Researcher: The target is a phage tail tube assembly chaperone from Leuconostoc, and the binder is an antibody Fv.

Target sequence: MSVKIMSVKINVAKELGIKKAIEVEPTNKVVRNTWKFQKTQVKMSINQATRGDSEEAIEEMLDSMLATQDETISYVTDTLRLTSAQAKKIDDMTFNETVDLANKISAKILGIETVEATEEEVGLEA

Starting design: VH: QVQLVQSGAEVKKPGASVKVSCKAFGYTFTKGFIHWVRQAPGQGLEWVGWILVKVGVTNYAQKFQGRVTMTRDTSISTAYMELSRLRSDDTAVYYCARLASVVHPLDIWGQGTMVTVSS VL: DIQMTQSPSSVSASVGDRVTIACRASESVFIFLNWYQQRPGKAPQLLIYAASTLQSGVPSRFSGSGSGTDFTLTINSLQPEDFATYYCQQNYDPNLTFGGGTKLEIK

A model of the two together, with the target as the first chain:
């Protein structure tokens, strides 16, 4: 039967101190959540490329970054099925480090890189 | 040159099954999804489902759940769609298409496979 | 599933005309809206992705606009090769959905 689902091994020793690679079963839920995460990255890329510099635009960006950080942390913890103790180690990571970890996870699950929108793809040309 | 090449036309009776193949050339087959889309004569495009090629996970439109099976053989860069318990309203051209990223969707399509179901 | 509604279902136009085709999503798809051109007897071809970005090799007379739920494909100065059927399609959800299509016919 050629519908066999293969586990994906994710090495997180650098980020989380977990020496054994974590095996992730790419269920429909995991694939759907990974798809949503990659779209969030595209949305953030577009929003940062097009935002203004007003106080209101800066506040909106900061609120969006906080929401994106929470979503990214949830994606990592849920997908890797981290214990509470393991998940607390994410609190010691920068936002960029957390995003880099999530990007590594998502790329291995989908077999595609997380794609940031280019200026051409979002209509921003120099 | 990137392309998807599909198997030839099929004529089937109601109740039979059909298996359509889709062979990839010119790109890393295990990157991304293969989608299957059908088009009945004179009608629009209808999504059937996808397979995530590297890991073999599938997702089907509800209308095909239980009748469609999507598989792949990575050693020969080929995806398959099998549709069972065929009925006359399954008569359509069946396309495979590559989805390589969340931004660049269905950019490469196969030539289509006509499946005719008639009594 | 996210429903995609296209209008009009068909349009008759002359070479040189400007044509506009609308697509509406039942819920926000942000910019994850694509347009395909299908000539008779051929597979669909990607025309525009991410709402407004032209696929490589697509003439600049084609343009796309919109975000969220309301999207438009515009063809400026129609050419004979543009008489085809056009489909919108969302990929915000992994369960892809297509609009019903718009057939563009020569007047």
């Amino acid at each position: 039967m050629s519908v066999k689902i293969m586990s994906v091994k994710i090495n997180v020793a650098k980020e989380l101190g977990i020496k054994k690679a974590i095996e992730v079963e790419p269920t429909n839920k995991v694939v759907r959540n990974t798809w949503k995460f990659q779209k969030t990255q595209v949305k953030m890329s577009i929003n940062q490329a097009t935002r203004g510099d007003s106080e209101e635009a800066i506040e909106e960006m900061l609120d969006s970054m906080l929401a994106t950080q929470d979503e990214t942390i949830s994606y990592v913890t849920d997908t890797l099925r981290l214990t509470s103790a393991q998940a607390k180690k994410i609190d010691d990571m920068t936002f960029n480090e957390t995003v880099d970890l999530a990007n590594k996870i998502s790329a291995k699950i989908l077999g595609i890189e997380t794609v940031e929108a280019t200026e051409e793809e979002v209509g921003l040309e120099a | 040159q990137v392309q998807l090449v599909q198997s030839g036309a099929e004529v089937k009776k109601p109740g039979a099954s059909v298996k359509v193949s889709c062979k990839a050339f010119g790109y890393t087959f295990t990157k991304g999804f293969i989608h299957w889309v059908r088009q009945a004569p004179g009608q629009g495009l209808e999504w059937v489902g996808w397979i995530l090629v590297k890991v073999g996970v599938t997702n089907y439109a509800q209308k095909f759940q239980g009748r469609v099976t999507m598989t792949r053989d990575t050693s020969i860069s080929t995806a398959y769609m099998e549709l069972s318990r065929l009925r006359s309203d399954d008569t359509a051209v069946y396309y495979c298409a590559r989805l390589a990223s969340v931004v660049h969707p269905l950019d490469i399509w196969g030539q289509g496979t006509m499946v005719t179901v008639s009594s | 599933d996210i429903q995609m509604t296209q209008s009009p279902s068909s349009v008759s136009a002359s070479v040189g005309d400007r044509v506009t085709i609308a697509c509406r999503a039942s819920e926000s798809v942000f910019i994850f809206l694509n347009w395909y051109q299908q000539r008779p007897g051929k597979a669909p071809q990607l025309l525009i992705y991410a709402a407004s970005t032209l696929q490589s090799g697509v003439p600049s007379r084609f343009s796309g606009s919109g975000s969220g739920t309301d999207f438009t494909l515009t063809i400026n100065s129609l050419q004979p090769e543009d008489f085809a059927t056009y489909y919108c399609q969302q990929n915000y959800d992994p369960n892809l959905t297509f609009g019903g299509g718009t057939k563009l016919e020569i007047k």

How does this design sit on the target?

Modeller: All structures and binding outcomes here are computed, not measured. Binder residues carry HC or LC for the heavy or light chain, and unprefixed residues are the target's. Numbering runs sequentially along each chain rather than following an antibody scheme.

The Fv lies along a helical face. HC F33, HC W50 and HC L52 gather around V31, while HC F33, HC L99, HC V102 and LC P94 surround W35. Further along, CDR-L1 covers K39, V42, K43 and I46, and LC D93 forms a salt bridge with R32. Each mutant is compared with the template, meaning the best design so far, initially this one.

Researcher: HC K31, in CDR-H1, only grazes G111 and I112. Is predicted binding impaired by HC K31R?

Modeller: No, it's predicted to be preserved. Arginine keeps the positive charge and the same marginal contact, so the target probably sees little difference.

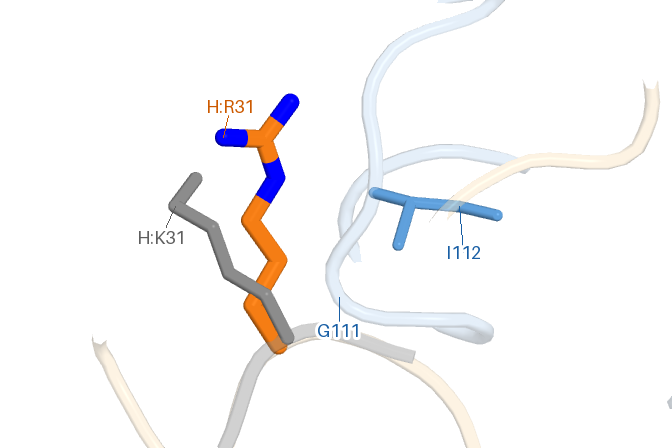
HC K31R near G111 and I112, with the old side chain gray, the new one orange and target residues blue. Here and below, any dashes link polar atoms that lie close in one sampled model; only those that persist from model to model count as bonds in the text.

Researcher: HC V57, in CDR-H2, rests against I5 and P26. How does HC V57M compare with the template?

Modeller: It probably matches it. Methionine also reaches T27 and N28, but HC L52 loses V31 and LC N91 loses its backbone hydrogen bond to K39. The gains and losses may cancel.

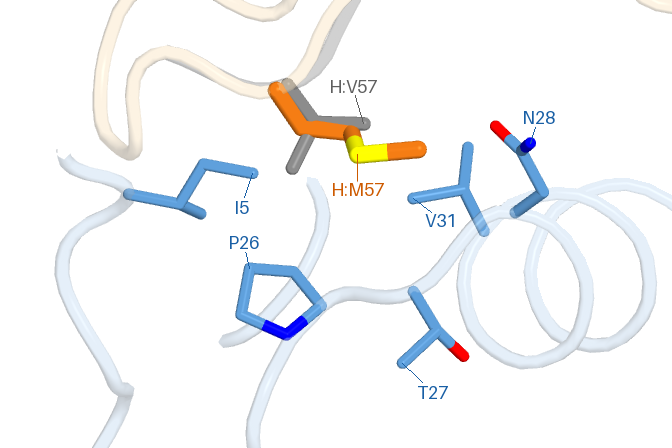
HC V57M with target I5, P26, T27, N28 and V31.

Researcher: LC N95, in CDR-L3, just brushes R32. Is LC N95S expected to bind more tightly or more loosely?

Modeller: Neither; it's expected to bind about as well. Serine is also small and polar, and stays at the fringe of R32.

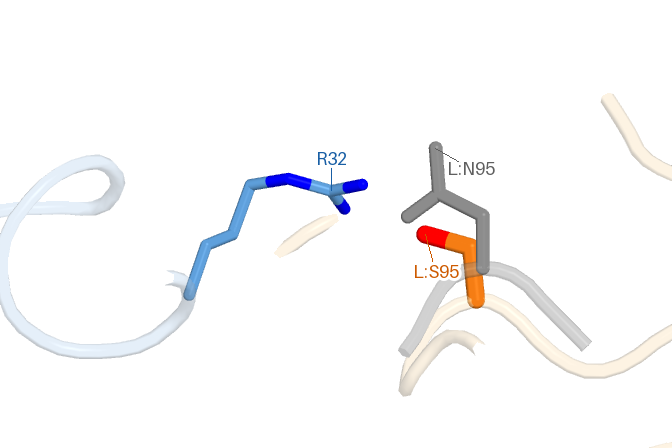
LC N95S beside target R32.

Researcher: I'm considering ordering HC V57I, which changes that valine against I5 and P26. Is it better or worse than the template?

Modeller: Worse; predicted binding drops. The mutant cannot be placed reliably, so contacts offer no explanation. Since flexible methionine is tolerated, the trouble may be extra bulk on a stiff, beta-branched side chain.

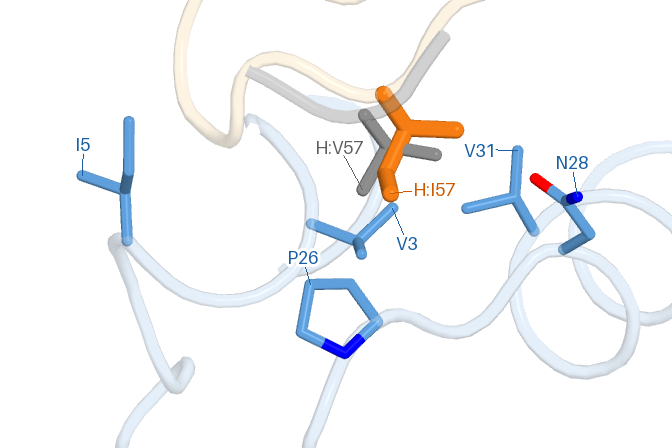
HC V57I with target V3, I5, P26, N28 and V31.

Researcher: HC G56, in CDR-H2, hardly reaches K4. True or false: HC G56F would boost predicted affinity.

Modeller: False; computed affinity stays level. The ring finds no lasting partner, which suggests its bulk goes unused. Elsewhere, LC Y49 loses contact with E121 at no evident cost.

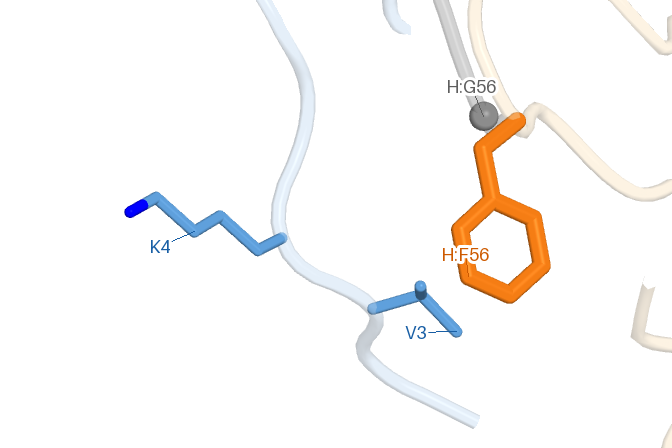
HC G56F near target V3 and K4.

Researcher: LC P94, in CDR-L3, leans on W35. Is LC P94A modelled as a stronger binder?

Modeller: No, it's modelled to bind about as well. Alanine only skims R32 and W35, but the HC T58 backbone gains a hydrogen bond to N28 and LC F32 reaches K43, perhaps compensating.

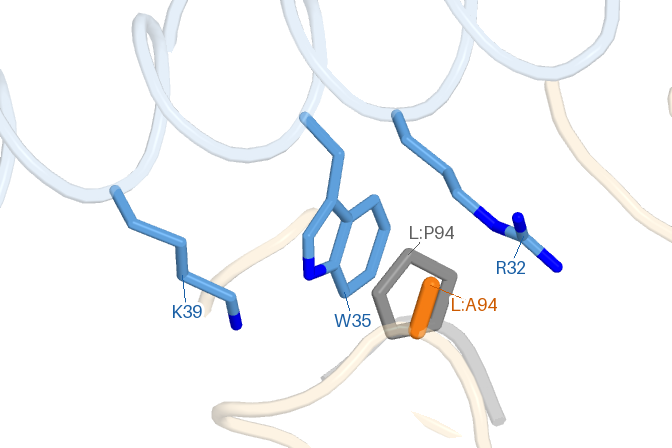
LC P94A with target R32, W35 and K39.

Researcher: HC L52, in CDR-H2, nestles against V31 and L110. Does HC L52D impair predicted binding?

Modeller: Yes, it's predicted to be impaired. There is no trustworthy structure for this mutant, but a carboxylate beside two hydrophobic side chains would plausibly shed water without gaining a partner.

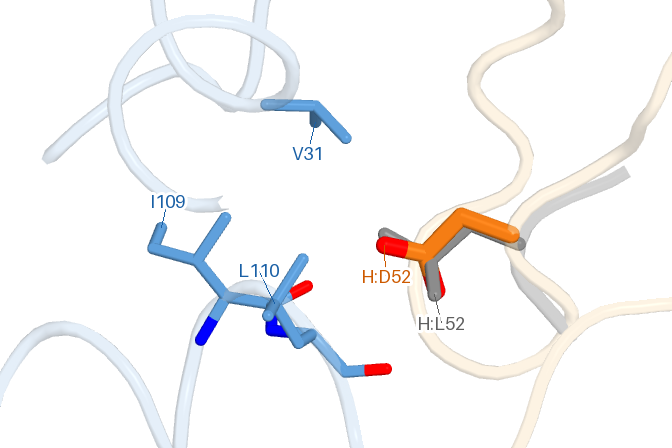
HC L52D with target V31, I109 and L110.

Researcher: LC N91, in CDR-L3, hydrogen-bonds to K39 through its backbone. Evaluate LC N91D against the template.

Modeller: It probably outperforms it, and becomes the new template. Aspartate keeps that bond, adds a backbone hydrogen bond to W35 and forms a salt bridge with K39. The pose shifts: LC F32 gains K43, HC V102 leaves W35, and E121 loses its packing with LC Y49 and its hydrogen bond with LC T53. Pairing the lysine's positive charge likely outweighs those losses.

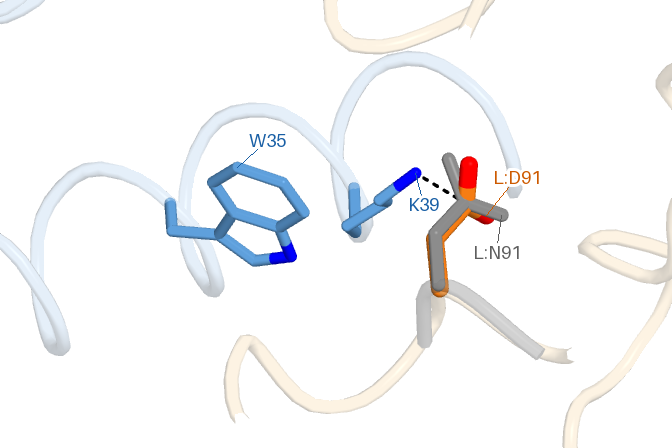
LC N91D with target W35 and K39.

Researcher: Next door, the backbone of LC Y92 hydrogen-bonds to W35. Does LC Y92F come out tighter or looser?

Modeller: Neither; computed binding is about the same. Phenylalanine keeps the backbone bond, so the tyrosine hydroxyl appears dispensable.

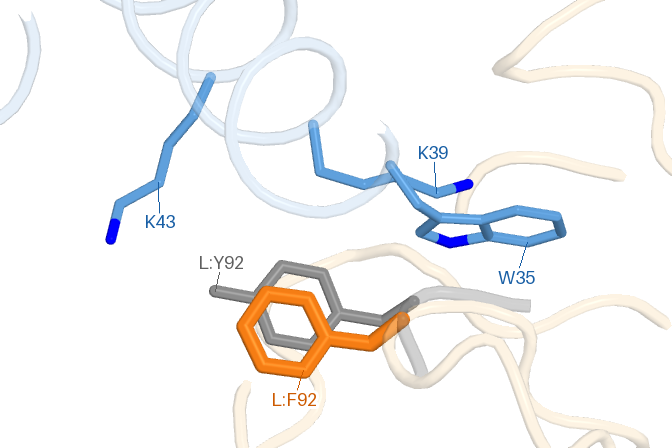
LC Y92F with target W35, K39 and K43.

Researcher: HC A100, in CDR-H3, makes only glancing contact with I112. Would HC A100R be a better or worse one to order?

Modeller: Neither; the prediction is about the same. Arginine merely brushes I112 and E121, apparently without a firm charge pair. The pose shifts, adding hydrogen bonds from HC N59 to N28 and LC N95 to R32, but these bring no clear benefit and the template stays.

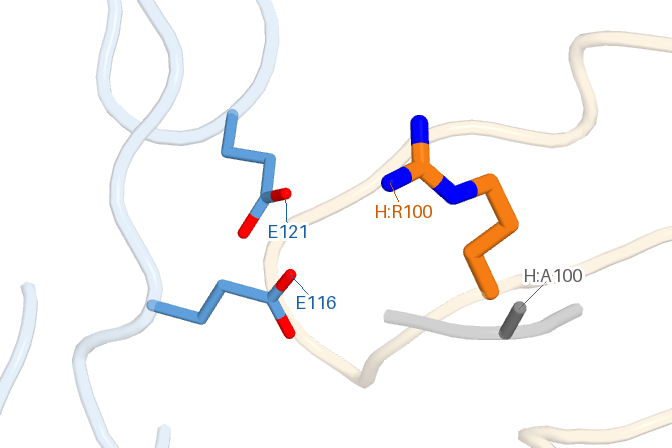
HC A100R with target E116 and E121.

Researcher: HC V55, in CDR-H2, sits against the loop residue P26. True or false: HC V55R would raise modelled affinity.

Modeller: True, modelled affinity goes up, and the mutation joins LC N91D in the template. Arginine still lies against P26 and also hydrogen-bonds to the backbone of K108 and I109. These sit near a helix end, where exposed carbonyls suit a long, positive donor, which may explain the gain.

The Fv also resettles. HC W50 and HC V102 pick up W35 and HC N59 bonds to N28, while HC F33 leaves L110 and HC V57 leaves P26.

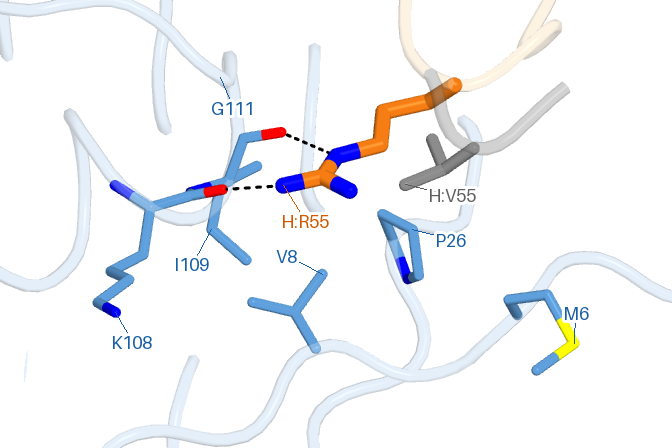
HC V55R with target residues including P26, K108 and I109.

Researcher: HC S101, in CDR-H3, has no persistent contact with the target. Is HC S101D predicted to be a stronger binder?

Modeller: No, it's predicted to bind about as well. Aspartate finds no partner either, so added negative charge alone seems to offer nothing.

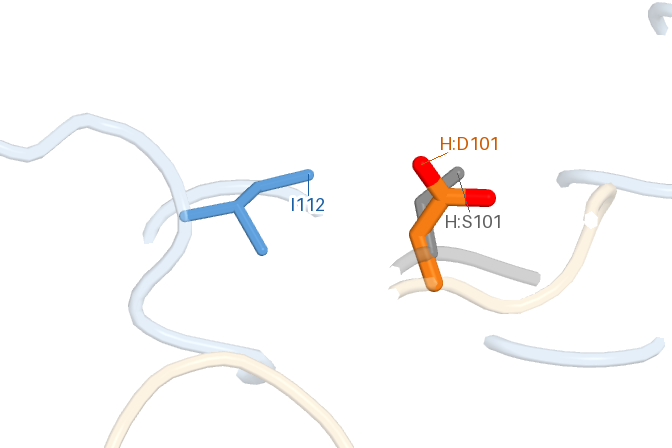
HC S101D with target I112.

Researcher: HC W50, in CDR-H2, now touches both V31 and W35. Is computed binding impaired by HC W50F?

Modeller: Yes, computed binding is impaired. Phenylalanine holds V31 but misses W35. As the pose shifts, HC N59 loses its bond to N28 and LC P94 loses contact with K36, although HC R55 gains V8 and HC V57 regains P26. The larger indole is probably needed to span V31 and W35.

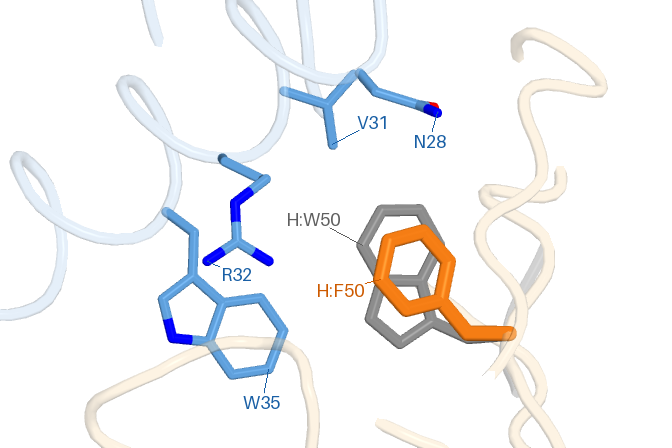
HC W50F with target N28, V31, R32 and W35.

Researcher: HC G26, in CDR-H1, doesn't consistently touch the target. How does HC G26Q fare against the template?

Modeller: It probably matches it. Glutamine likewise stays unengaged. HC W50 and HC N59 gain packing against R32, without an apparent payoff.

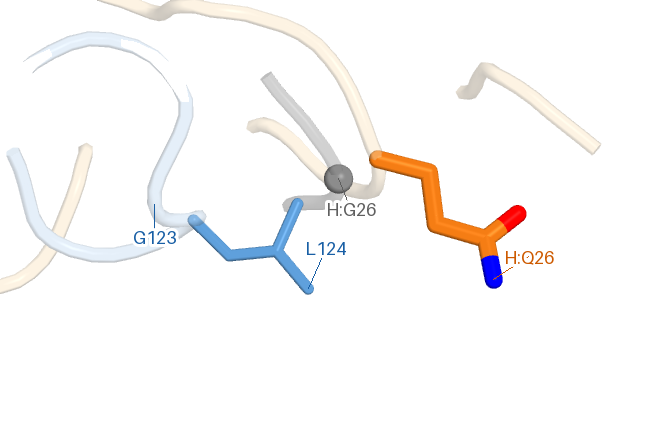
HC G26Q with target G123 and L124.

Researcher: LC F32, in CDR-L1, lies across K39, V42 and K43. Is LC F32R expected to bind more tightly or more loosely?

Modeller: Far more loosely, by prediction. Arginine still touches K39 but gives up V42 and K43, and it brings a positive charge close to that of K39. HC V57 also loses I5. Repulsion and lost hydrophobic packing are the likely causes.

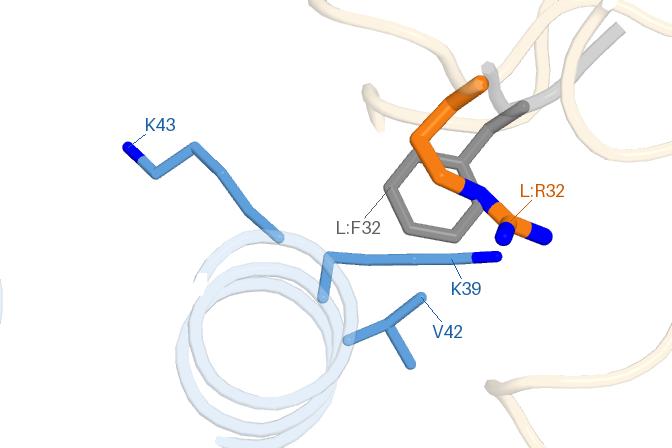
LC F32R with target K39, V42 and K43.

Researcher: HC L99, in CDR-H3, presses against W35. If I order HC L99M, should I expect better or worse?

Modeller: Better; predicted binding improves, and the template takes this mutation. Methionine contacts the same W35, while HC K54 gains G111 and HC F33 loses V31. The contacts don't clearly explain the improvement, though a flexible, sulfur-bearing chain may fit the indole more closely.

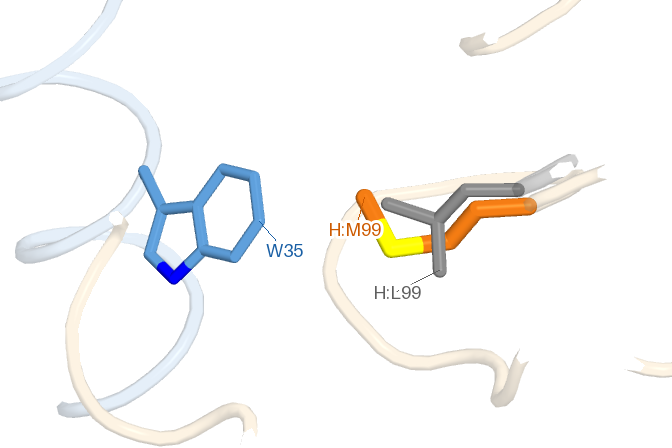
HC L99M beside target W35.

Researcher: In this template, LC P94 fits against R32, W35 and K36. True or false: LC P94L would boost computed affinity.

Modeller: False; computed affinity falls sharply. Leucine keeps R32 and W35 but loses K36. Across the Fv, HC T58 and HC N59 lose their hydrogen bonds to N28, and HC N59 also loses its bond to R32. Since alanine is tolerated, albeit in an earlier template, leucine's bulk is a likelier cause than the missing proline ring.

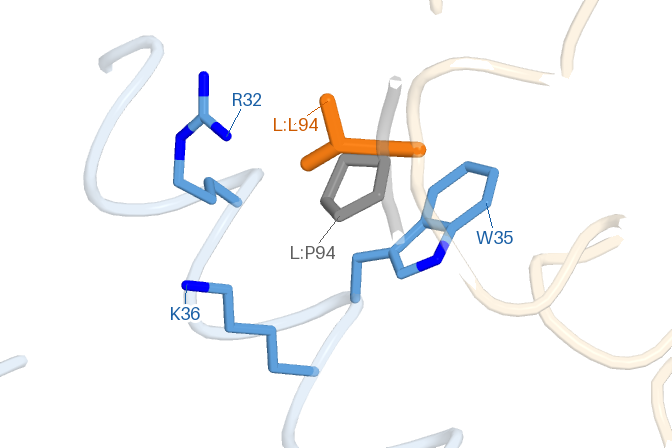
LC P94L with target R32, W35 and K36.

Researcher: Which design ranks highest overall?

Modeller: It is LC N91D + HC V55R + HC L99M, which is predicted to bind far better than the starting design and has a confidently modelled interface.

Its sequence: VH: QVQLVQSGAEVKKPGASVKVSCKAFGYTFTKGFIHWVRQAPGQGLEWVGWILVKRGVTNYAQKFQGRVTMTRDTSISTAYMELSRLRSDDTAVYYCARMASVVHPLDIWGQGTMVTVSS VL: DIQMTQSPSSVSASVGDRVTIACRASESVFIFLNWYQQRPGKAPQLLIYAASTLQSGVPSRFSGSGSGTDFTLTINSLQPEDFATYYCQQDYDPNLTFGGGTKLEIK

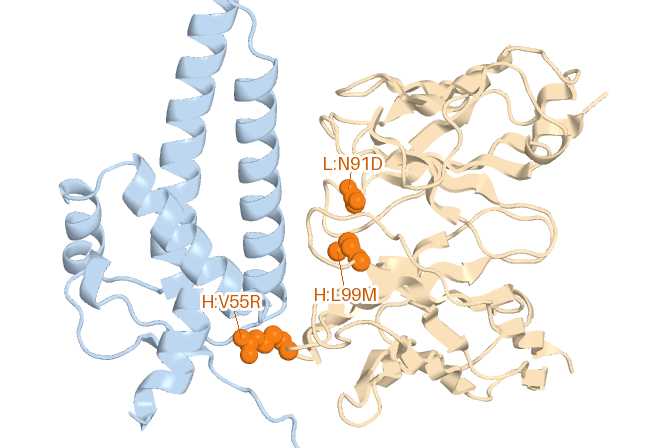
The whole final complex, with the target pale blue, the binder pale orange and side chains that differ from the start as orange spheres.

Researcher: What does this target want from a binder?

Modeller: The predictions favor close hydrophobic packing around V31 and W35: tryptophan at HC 50 spanning both, methionine at HC 99 against W35, and leucine at HC 52 linking V31 with L110. Further along the helix, they favor phenylalanine at LC 32 over K39 and V42.

Charge appears to pay where it has a definite partner, with aspartate at LC 91 pairing with K39 and arginine at HC 55 reaching the backbone of K108 and I109. The mutations at positions with little or no contact leave predicted binding level.

The predictions argue against an acid at HC 52, a positive charge at LC 32 and a smaller ring at HC 50. Shape seems to matter too: HC 57 accepts valine or methionine but disfavors isoleucine, and LC 94 is best kept compact, as proline or perhaps alanine, rather than enlarged to leucine.